The target is a nuclear transport factor 2 family protein from Actinomycetota.

Target sequence: MTQTTTPIVRPDPAGRRSAGRELLETLAARDFDRVLDCLETDATMRALLPSGPAEFHGAIQIVENLRTWFGCAHEFEVLNGTFDEVGGRPHVTWRFRLHPTPWGDDAWHVIEQQAYLHDGERIASIDLLCSGFQPDGLS

Starting nanobody, numbered sequentially along the chain: QVQLQESGGGLVQAGGSLRLSCAASGSVSSQGAMGWYRQAPGKQREFVAISMPGFIPYAGSVKGRFTISRDNAKNTVYLQMNSLEPEDTAVYYCNVYNRGRDYWGQGTQVTVSA

Structure prediction before any mutation:
Amino acid sequence: MTQTTTPIVRPDPAGRRSAGRELLETLAARDFDRVLDCLETDATMRALLPSGPAEFHGAIQIVENLRTWFGCAHEFEVLNGTFDEVGGRPHVTWRFRLHPTPWGDDAWHVIEQQAYLHDGERIASIDLLCSGFQPDGLS
Amino acid sequence: QVQLQESGGGLVQAGGSLRLSCAASGSVSSQGAMGWYRQAPGKQREFVAISMPGFIPYAGSVKGRFTISRDNAKNTVYLQMNSLEPEDTAVYYCNVYNRGRDYWGQGTQVTVSA
Repeated sequence: MTQTTTPIVRPDPAGRRSAGRELLETLAARDFDRVLDCLETDATMRALLPSGPAEFHGAIQIVENLRTWFGCAHEFEVLNGTFDEVGGRPHVTWRFRLHPTPWGDDAWHVIEQQAYLHDGERIASIDLLCSGFQPDGLS
Repeated sequence: QVQLQESGGGLVQAGGSLRLSCAASGSVSSQGAMGWYRQAPGKQREFVAISMPGFIPYAGSVKGRFTISRDNAKNTVYLQMNSLEPEDTAVYYCNVYNRGRDYWGQGTQVTVSA
């Protein structure tokens, strides 16, 4: 069912309600159907990942990937999430703590990702930086 | 529904090599994870290696000796096992994680003699 989540509490004084904020909130809730709704059908994602650069084409492919990364953990904690702008681009960060890893390592891990977006009503592109899954040491 | 067929197991002397293959039938997304676990007699099943978008982790005991690779056009994952040790003796299971579901093969025996 639901895991424990921490609400995103950084208000946007300008009242910006964007697909990026929705992406952060729905991903933190692991509501992948609603994550899909944040993306243009033909959205793209380019990512720098521990195994090297990767590209994902289409909202379905992006969401299937996010589900593979975050969907199997039995325990899932949202340590932090932010939505702001960097260099005029919407910028979203999330930091999750989870157990087990997607491959079943029976230790807690932390992962942080930062996303730079192009959006209108929905997200057209994502440029993603990823920390990898790092052992938390608090198992 | 995904069905998995492992092959390539067998008996090998210490220091030798084997290559395992696992072909998946059915619909497997290129965004899913495919990998290998193993179980020695009397022990719990343990992680060996997995290929998933952006992450190719290995168990510490096999890192540098085993290499996982994946052919998405054939829905097949491979495990190249070099410098095999008797401690690698186990049944090796193919695993696929696809759209929220785990699928497991029947396993293939790898036996490494001293």

All structures and effects described here were computed by structure prediction, and none was measured.

## Step 1: S30M/M52Y/Y97S

The S30M/M52Y/Y97S mutation severely compromised predicted affinity relative to the starting design. The binder's Ser30 (CDR1) had only grazed target Gln61, but Met52 (CDR2) had rested against target Thr68, Trp69 and Pro102, and Tyr97 (CDR3) against target Thr68 and Cys72. The variant could not be placed reliably. Crowding at 52 and loss of the ring at 97 were both plausible causes.

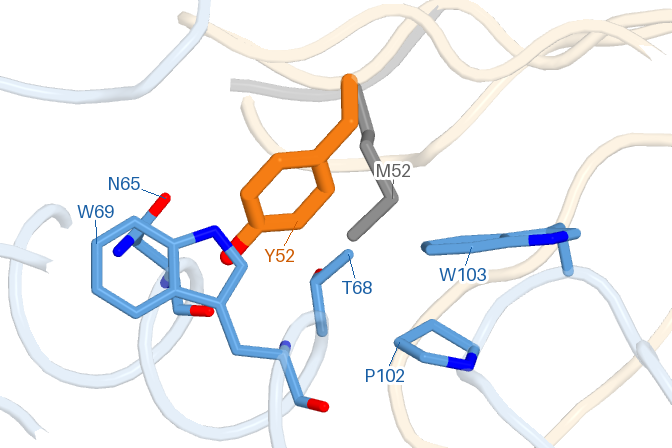
M52Y overlaid on the earlier pose near target Thr68, Trp69 and Pro102, with the old side chain gray, the new one orange and target residues blue. Each close-up shows one of several predicted models, with close polar atoms joined by dashes; the text counts only contacts that most of the models share.

## Step 2: F55M/P57Y/R101K

In the F55M/P57Y/R101K variant, predicted recognition of the target was far better. In CDR2, Met55 kept the old phenylalanine's contacts with target Pro50, Trp69, Gly132 and Phe133, giving up Cys130. Tyr57 touched target Trp103 as proline had, but also reached Phe133 and hydrogen-bonded to its backbone. Position 101 in CDR3 made no steady contact with either side chain.

Nearby, binder Ile56 gained a backbone hydrogen bond to target Ser51, while binder Pro53 lost its bond to target Trp69. The CDR2 edits were the likelier source of the gain, and all three were carried forward in the current lead.

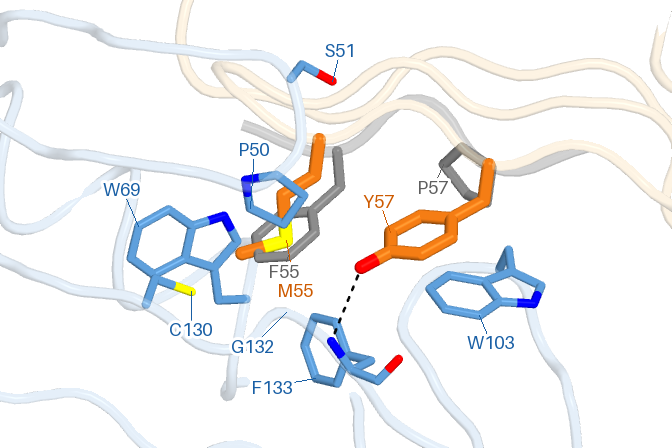
F55M and P57Y with target Pro50, Trp69, Trp103 and Phe133.

## Step 3: S29F/I50F/Y57N

Computationally, the binder carrying S29F/I50F/Y57N bound very unfavorably compared with the current lead. Phenylalanine could not reproduce the hydrogen bond from Ser29 (CDR1) to target Glu64. In CDR2, a larger ring replaced Ile50 beside target Trp103, and asparagine was probably too short to span Trp103 and Phe133 as Tyr57 had. No dependable pose emerged to distinguish these explanations.

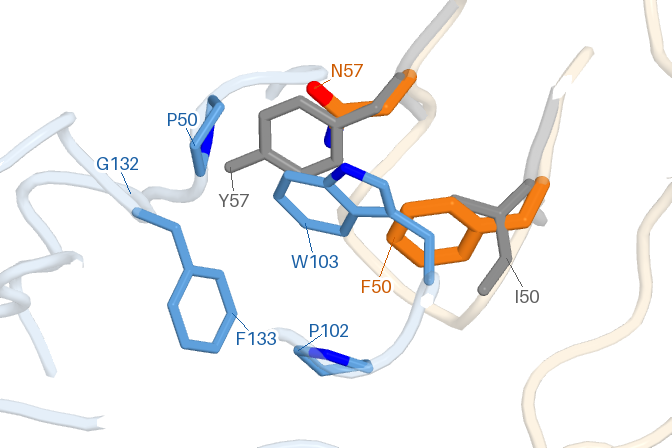
Y57N and I50F overlaid on the earlier pose near target Pro102, Trp103 and Phe133.

## Step 4: Q31L/Y57F/Y97W

With Q31L/Y57F/Y97W in place, the binder was predicted to underperform the current lead by a wide margin. Leu31 in CDR1 kept glutamine's contacts with target Gln61 and Glu64 and its backbone hydrogen bond to Thr68, but lost Phe56 and Asn65. Phe57 retained target Trp103 and let go of Phe133. Trp97 spread further than tyrosine, adding target Arg67 and Gly71, yet this wider footprint did not rescue the combination.

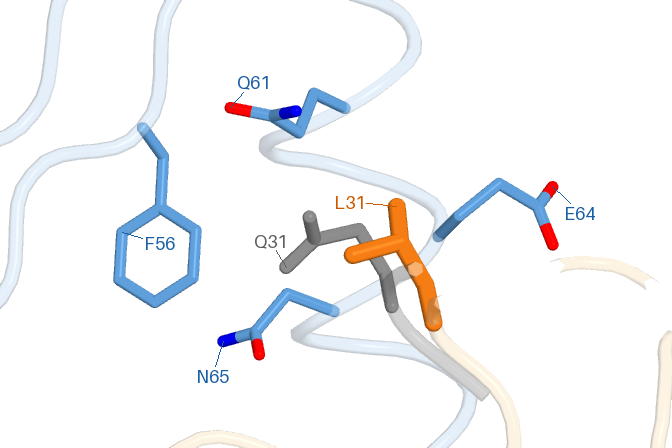
Q31L with target Phe56, Gln61, Glu64 and Asn65.

## Step 5: G54R

The G54R mutation sharply reduced predicted affinity. The binder's Gly54, in CDR2, had hydrogen-bonded through its backbone to Ser51 in a target loop, and the arginine variant had no well-defined placement. Glycine permits close backbone approach and turn geometries that other residues resist, so a long, charged side chain probably disrupted this fit.

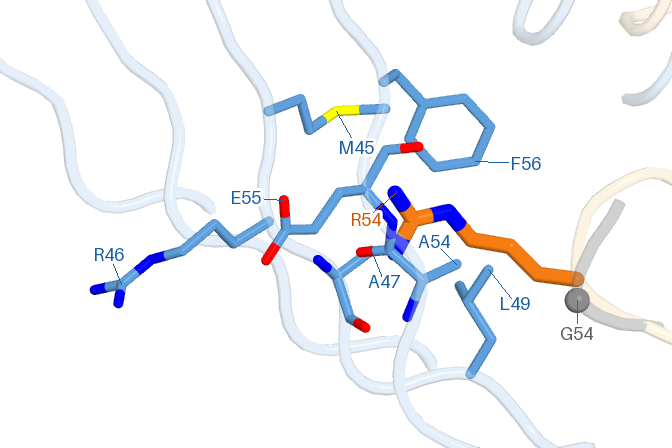
G54R overlaid on the earlier pose near target Arg46, Leu49, Glu55 and Phe56.

## Step 6: Q31L/G32A/M55F

In the Q31L/G32A/M55F variant, modelled recognition of the target was poorer. This time Leu31 preserved glutamine's contacts, while neighboring Ala32, like glycine, only brushed target Thr68. Phe55 regained target Cys130, and the backbone hydrogen bond to target Ser51 shifted from binder position 56 to 55. Binder Pro53 and Tyr97 also gained hydrogen bonds, to target Trp69 and Cys72 respectively. These contacts did not explain the decline.

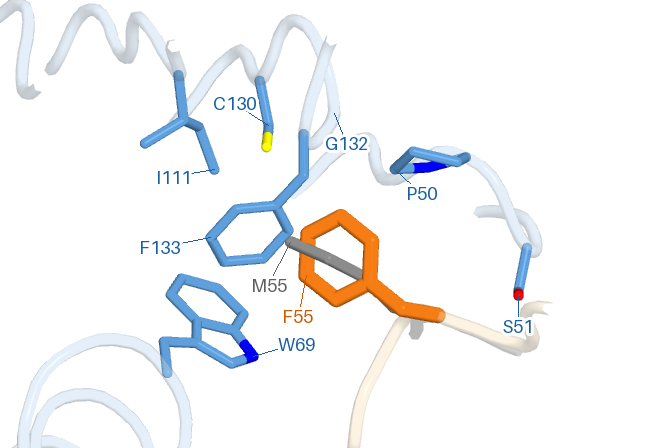
M55F with target Pro50, Trp69, Cys130 and Phe133.

## Step 7: G32A

Computationally, the binder carrying G32A alone bound favorably compared with the current lead. The CDR1 residue still made only marginal contact with target Thr68, but Pro53 in CDR2 gained contact with target Asn65 and recovered its backbone hydrogen bond to Trp69. Alanine restricts the backbone more than glycine does, so it may have helped indirectly by steadying the loops. G32A was carried forward into the current lead.

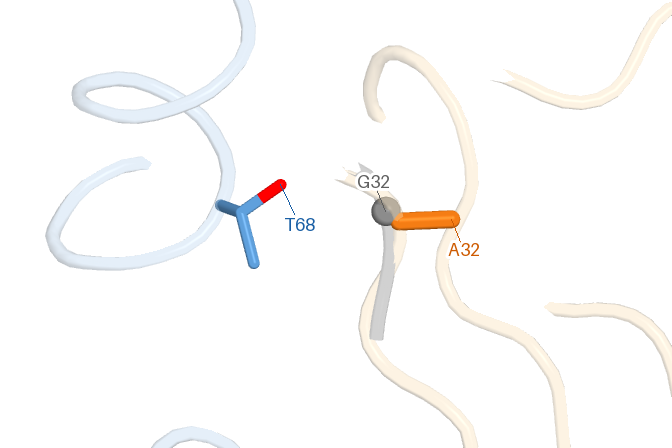
G32A beside target Thr68.

## Step 8: S29K/Y57H/Y97F

With S29K/Y57H/Y97F in place, the binder fell far short of the current lead in predicted binding. Each edit replaced a hydroxyl-bearing binder residue that had formed a hydrogen bond: Ser29 to target Glu64, Tyr57 to the backbone of target Phe133, and Tyr97 to that of target Cys72. Lysine might have paired with the glutamate, but no credible complex was obtained, and the loss could not be assigned to one edit.

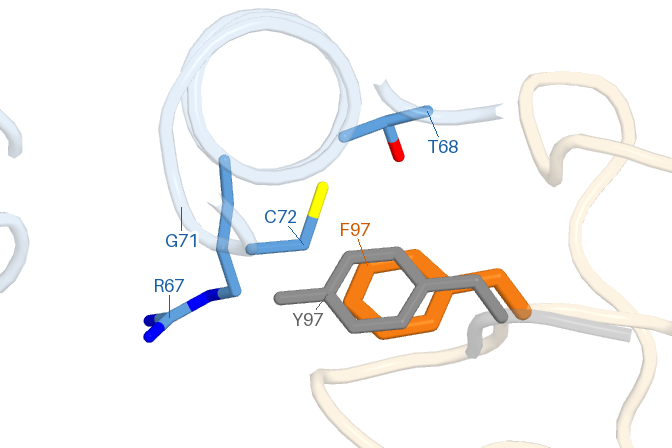
Y97F with target Arg67, Thr68, Gly71 and Cys72.

## Step 9: P53Y

The P53Y mutation greatly weakened predicted affinity. Pro53 in CDR2 had nestled against target Phe56 and Asn65, with its backbone hydrogen-bonded to Trp69. Tyrosine kept only the Phe56 contact. The site apparently suited a compact residue that constrained the loop, and a large aromatic ring was a poor substitute even beside an aromatic partner.

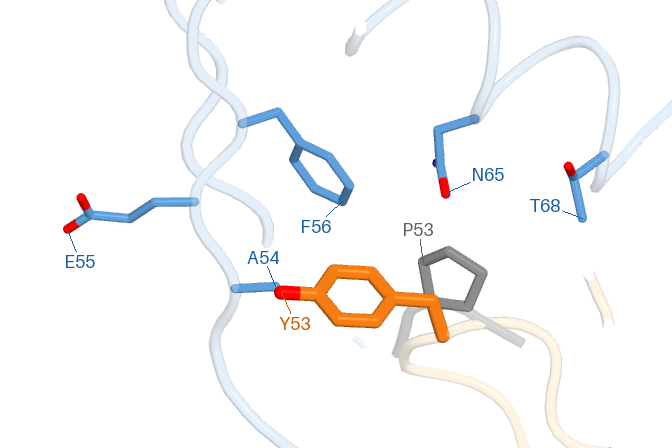
P53Y with target Phe56, Asn65 and Thr68.

## Step 10: S30H/Q31S/I50L

In the S30H/Q31S/I50L variant, recognition of the target was predicted to be poorer. The binder's His30 remained at the fringe of target Gln61, and Leu50 touched target Pro102 and Trp103 just as isoleucine had. Ser31 kept the backbone hydrogen bond to target Thr68 and the contacts with Glu64 and Asn65, but no longer reached Phe56 or Gln61. Shortening this side chain was the most visible change, though it was not tested alone.

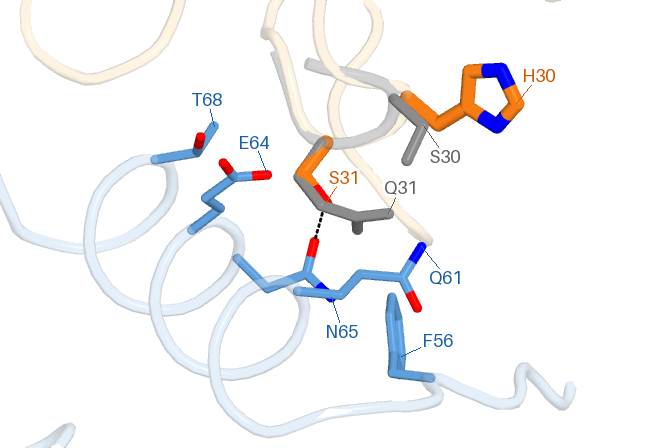
Q31S and S30H with target Phe56, Gln61, Glu64 and Asn65.

## Step 11: P53D/M55Y/Y57L

Computationally, the binder carrying P53D/M55Y/Y57L bound much less favorably than the current lead. These CDR2 edits put a charge where Pro53 had met target Phe56, a bulky ring where Met55 had met target Pro50 and Trp69, and a leucine where Tyr57 had hydrogen-bonded to target Phe133. The binding pose was left unresolved, and any of these changes could have contributed.

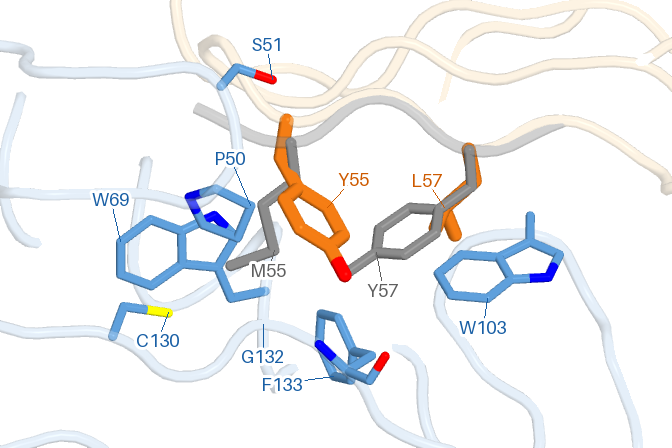
M55Y and Y57L overlaid on the earlier pose near target Pro50, Trp69, Trp103 and Phe133.

## Step 12: S29H/S30K/Y57F

With S29H/S30K/Y57F in place, the binder was expected to perform far below the current lead. Larger residues replaced the CDR1 serines facing Gln61 and Glu64 on a target helix, and position 57 lost the hydroxyl suited to bonding with target Phe133. The variant's orientation was too uncertain to show which change mattered.

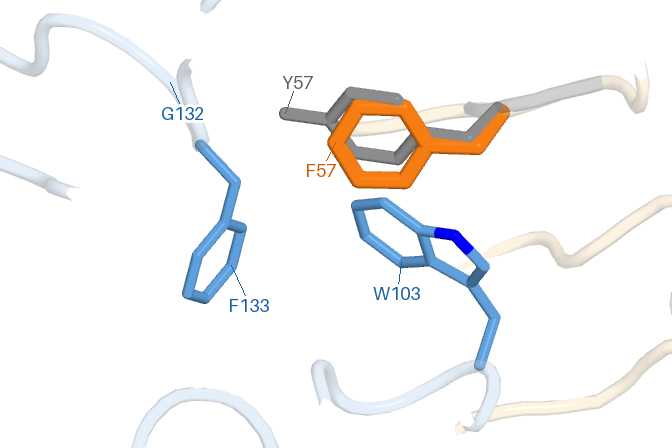
Y57F overlaid on the earlier pose near target Trp103, Gly132 and Phe133.

## Step 13: G100R

The G100R mutation cut predicted affinity drastically. Gly100 in CDR3 had lain at the edge of target Arg67, and the new arginine brought another positive charge close to it. Contacts also disappeared elsewhere: binder Pro53 with target Asn65, binder Met55 with target Gly132, and binder Tyr97 with target Thr68. Charge repulsion, added bulk or lost glycine flexibility may have shifted the whole binder.

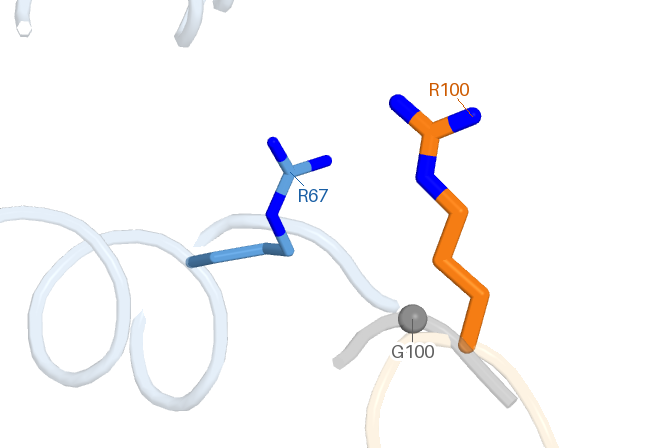
G100R beside target Arg67.

## Step 14: S29F/G54A/Y57F

In the S29F/G54A/Y57F variant, predicted recognition of the target was far poorer, and no trustworthy pose was found. The edits removed the binder hydroxyls that had engaged target Glu64 and Phe133, and added a methyl group where Gly54 had closely approached target Ser51. With those losses alongside it, the result could not show whether alanine alone was tolerable at 54.

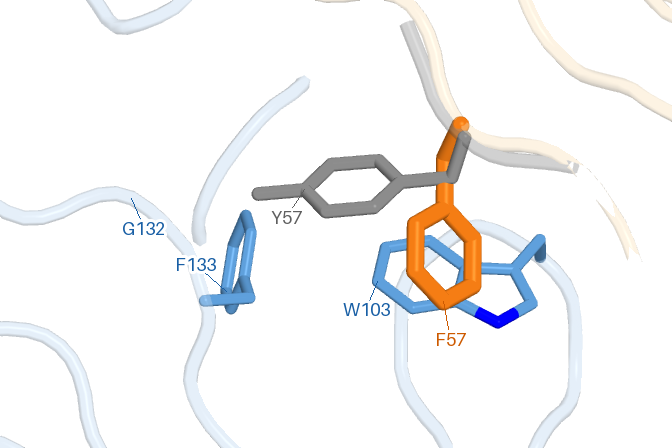
Y57F overlaid on the earlier pose beside target Trp103 and Phe133.

## Step 15: M52L

Computationally, the binder carrying M52L bound comparably to the current lead. Leucine preserved methionine's contacts with target Pro102, Trp103 and Phe133 but lost Thr68. Binder Pro53 exchanged target Phe56 for Thr68 and Trp69, and binder Ser30 gained a hydrogen bond to target Gln61. A similarly sized hydrophobic residue thus seemed acceptable at this CDR2 site, with small adjustments around it. The current lead kept Met52.

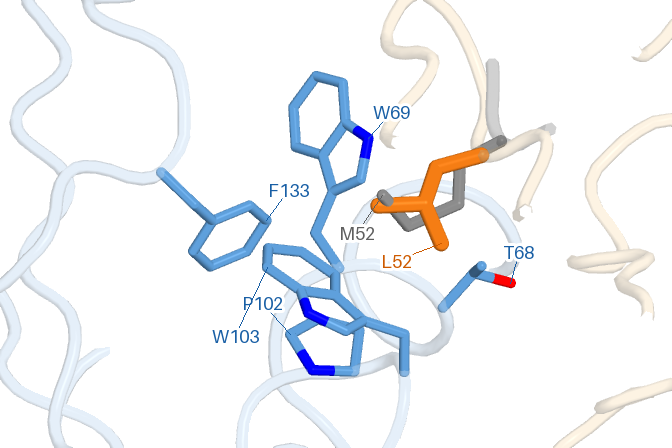
M52L with target Thr68, Pro102, Trp103 and Phe133.

## Step 16: P53S/I56V/G100L

With P53S/I56V/G100L in place, the binder trailed the current lead heavily in predicted binding. Ser53 kept target Phe56 and hydrogen-bonded to Asn65, but lost proline's backbone bond to Trp69. Val56, like isoleucine, only skimmed target Ser51. Leu100 lay loosely by target Gly71 instead of Arg67, and binder Tyr97 lost target Thr68.

Both the Trp69 bond and the Thr68 contact had also been lost in the single edits at 53 and 100, respectively. Since leucine is uncharged, the pattern suggested that bulk or backbone freedom mattered at 100, beyond any repulsion.

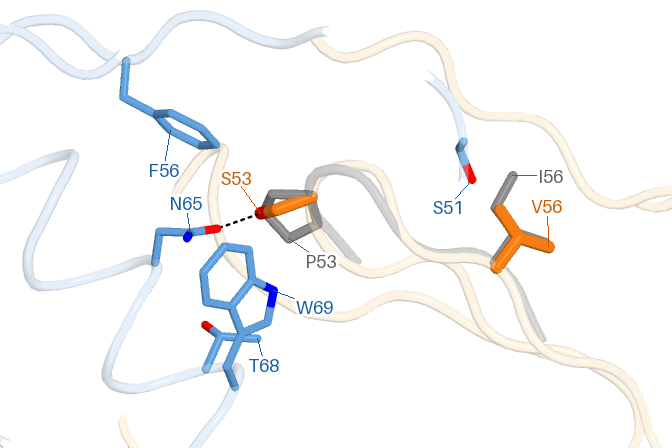
P53S and I56V with target Ser51, Phe56, Asn65 and Trp69.

## Step 17: M55F

The M55F mutation lowered predicted affinity. Restoring the original CDR2 phenylalanine retained target Pro50, Trp69, Gly132 and Phe133 and added Cys130, so the contacts alone did not account for the loss. Flexible methionine may have fitted this hydrophobic patch with less strain than a rigid ring. The result supported a contribution from F55M in step 2 and offered an explanation for step 6.

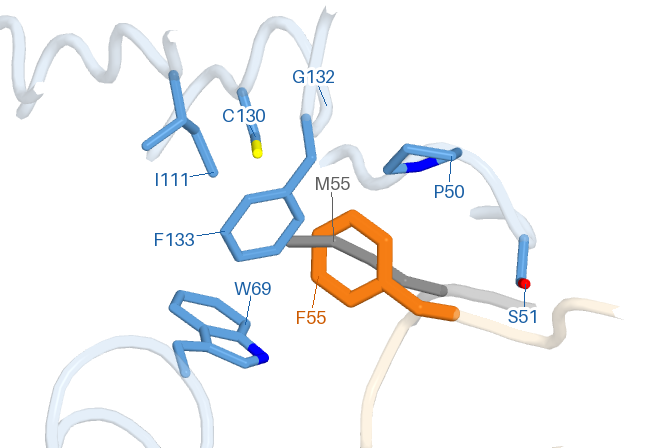
M55F with target Pro50, Trp69, Cys130, Gly132 and Phe133.

## Step 18: Y57F

In the Y57F variant, modelled recognition of the target was much poorer. Phe57 still lay against target Trp103 but lost both the contact with Phe133 and the hydrogen bond to its backbone. Only a hydroxyl had been removed, which strongly suggested that this group anchored that end of CDR2. Its absence might by itself have accounted for the large losses in steps 4, 12 and 14, leaving the accompanying edits hard to judge.

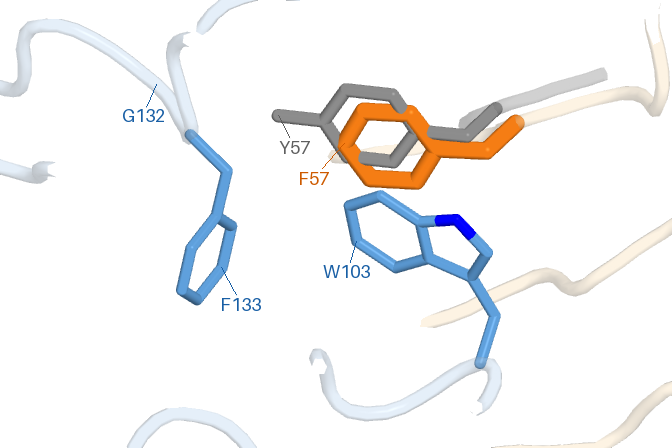
Y57F with target Trp103, Gly132 and Phe133.

## The resulting design

The best design was the lead from step 7, carrying G32A/F55M/P57Y/R101K. It was predicted to bind far better than the starting nanobody, with a confidently modelled interface.

Final sequence: QVQLQESGGGLVQAGGSLRLSCAASGSVSSQAAMGWYRQAPGKQREFVAISMPGMIYYAGSVKGRFTISRDNAKNTVYLQMNSLEPEDTAVYYCNVYNRGKDYWGQGTQVTVSA

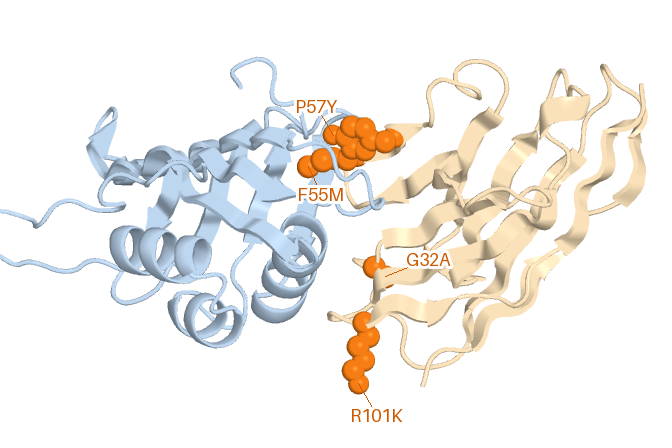
The final complex, with the target pale blue, the binder pale orange and side chains that differ from the start shown as orange spheres.

## What this target wants from a binder

The predictions favored a CDR2 closely fitted to the target's aromatic residues. They called for tyrosine at binder position 57, bridging target Trp103 and Phe133, and flexible methionine at 55, by target Pro50 and Trp69. Pro53 and Gly54 supported backbone hydrogen bonds to target Trp69 and Ser51, while position 52 accepted methionine or leucine. Binder Ile50 and the framework residues Tyr37 and Phe47 completed the surroundings of target Trp103.

Along the target's helical face, the favored design kept Ser29 hydrogen-bonded and Arg99 salt-bridged to target Glu64, Gln31 reaching from target Phe56 to Thr68, and Tyr97 against target Thr68 and Cys72. None of these binder positions was varied alone, so their individual requirements remained less certain. Alanine was preferred to glycine at 32, apparently for an indirect reason.

The predictions argued against removing the hydroxyl at 57, placing aromatic rings at 53 or 55, and replacing Gly54 or Gly100 with large residues, notably arginine next to target Arg67. Touching more of the target was no guarantee of stronger predicted binding.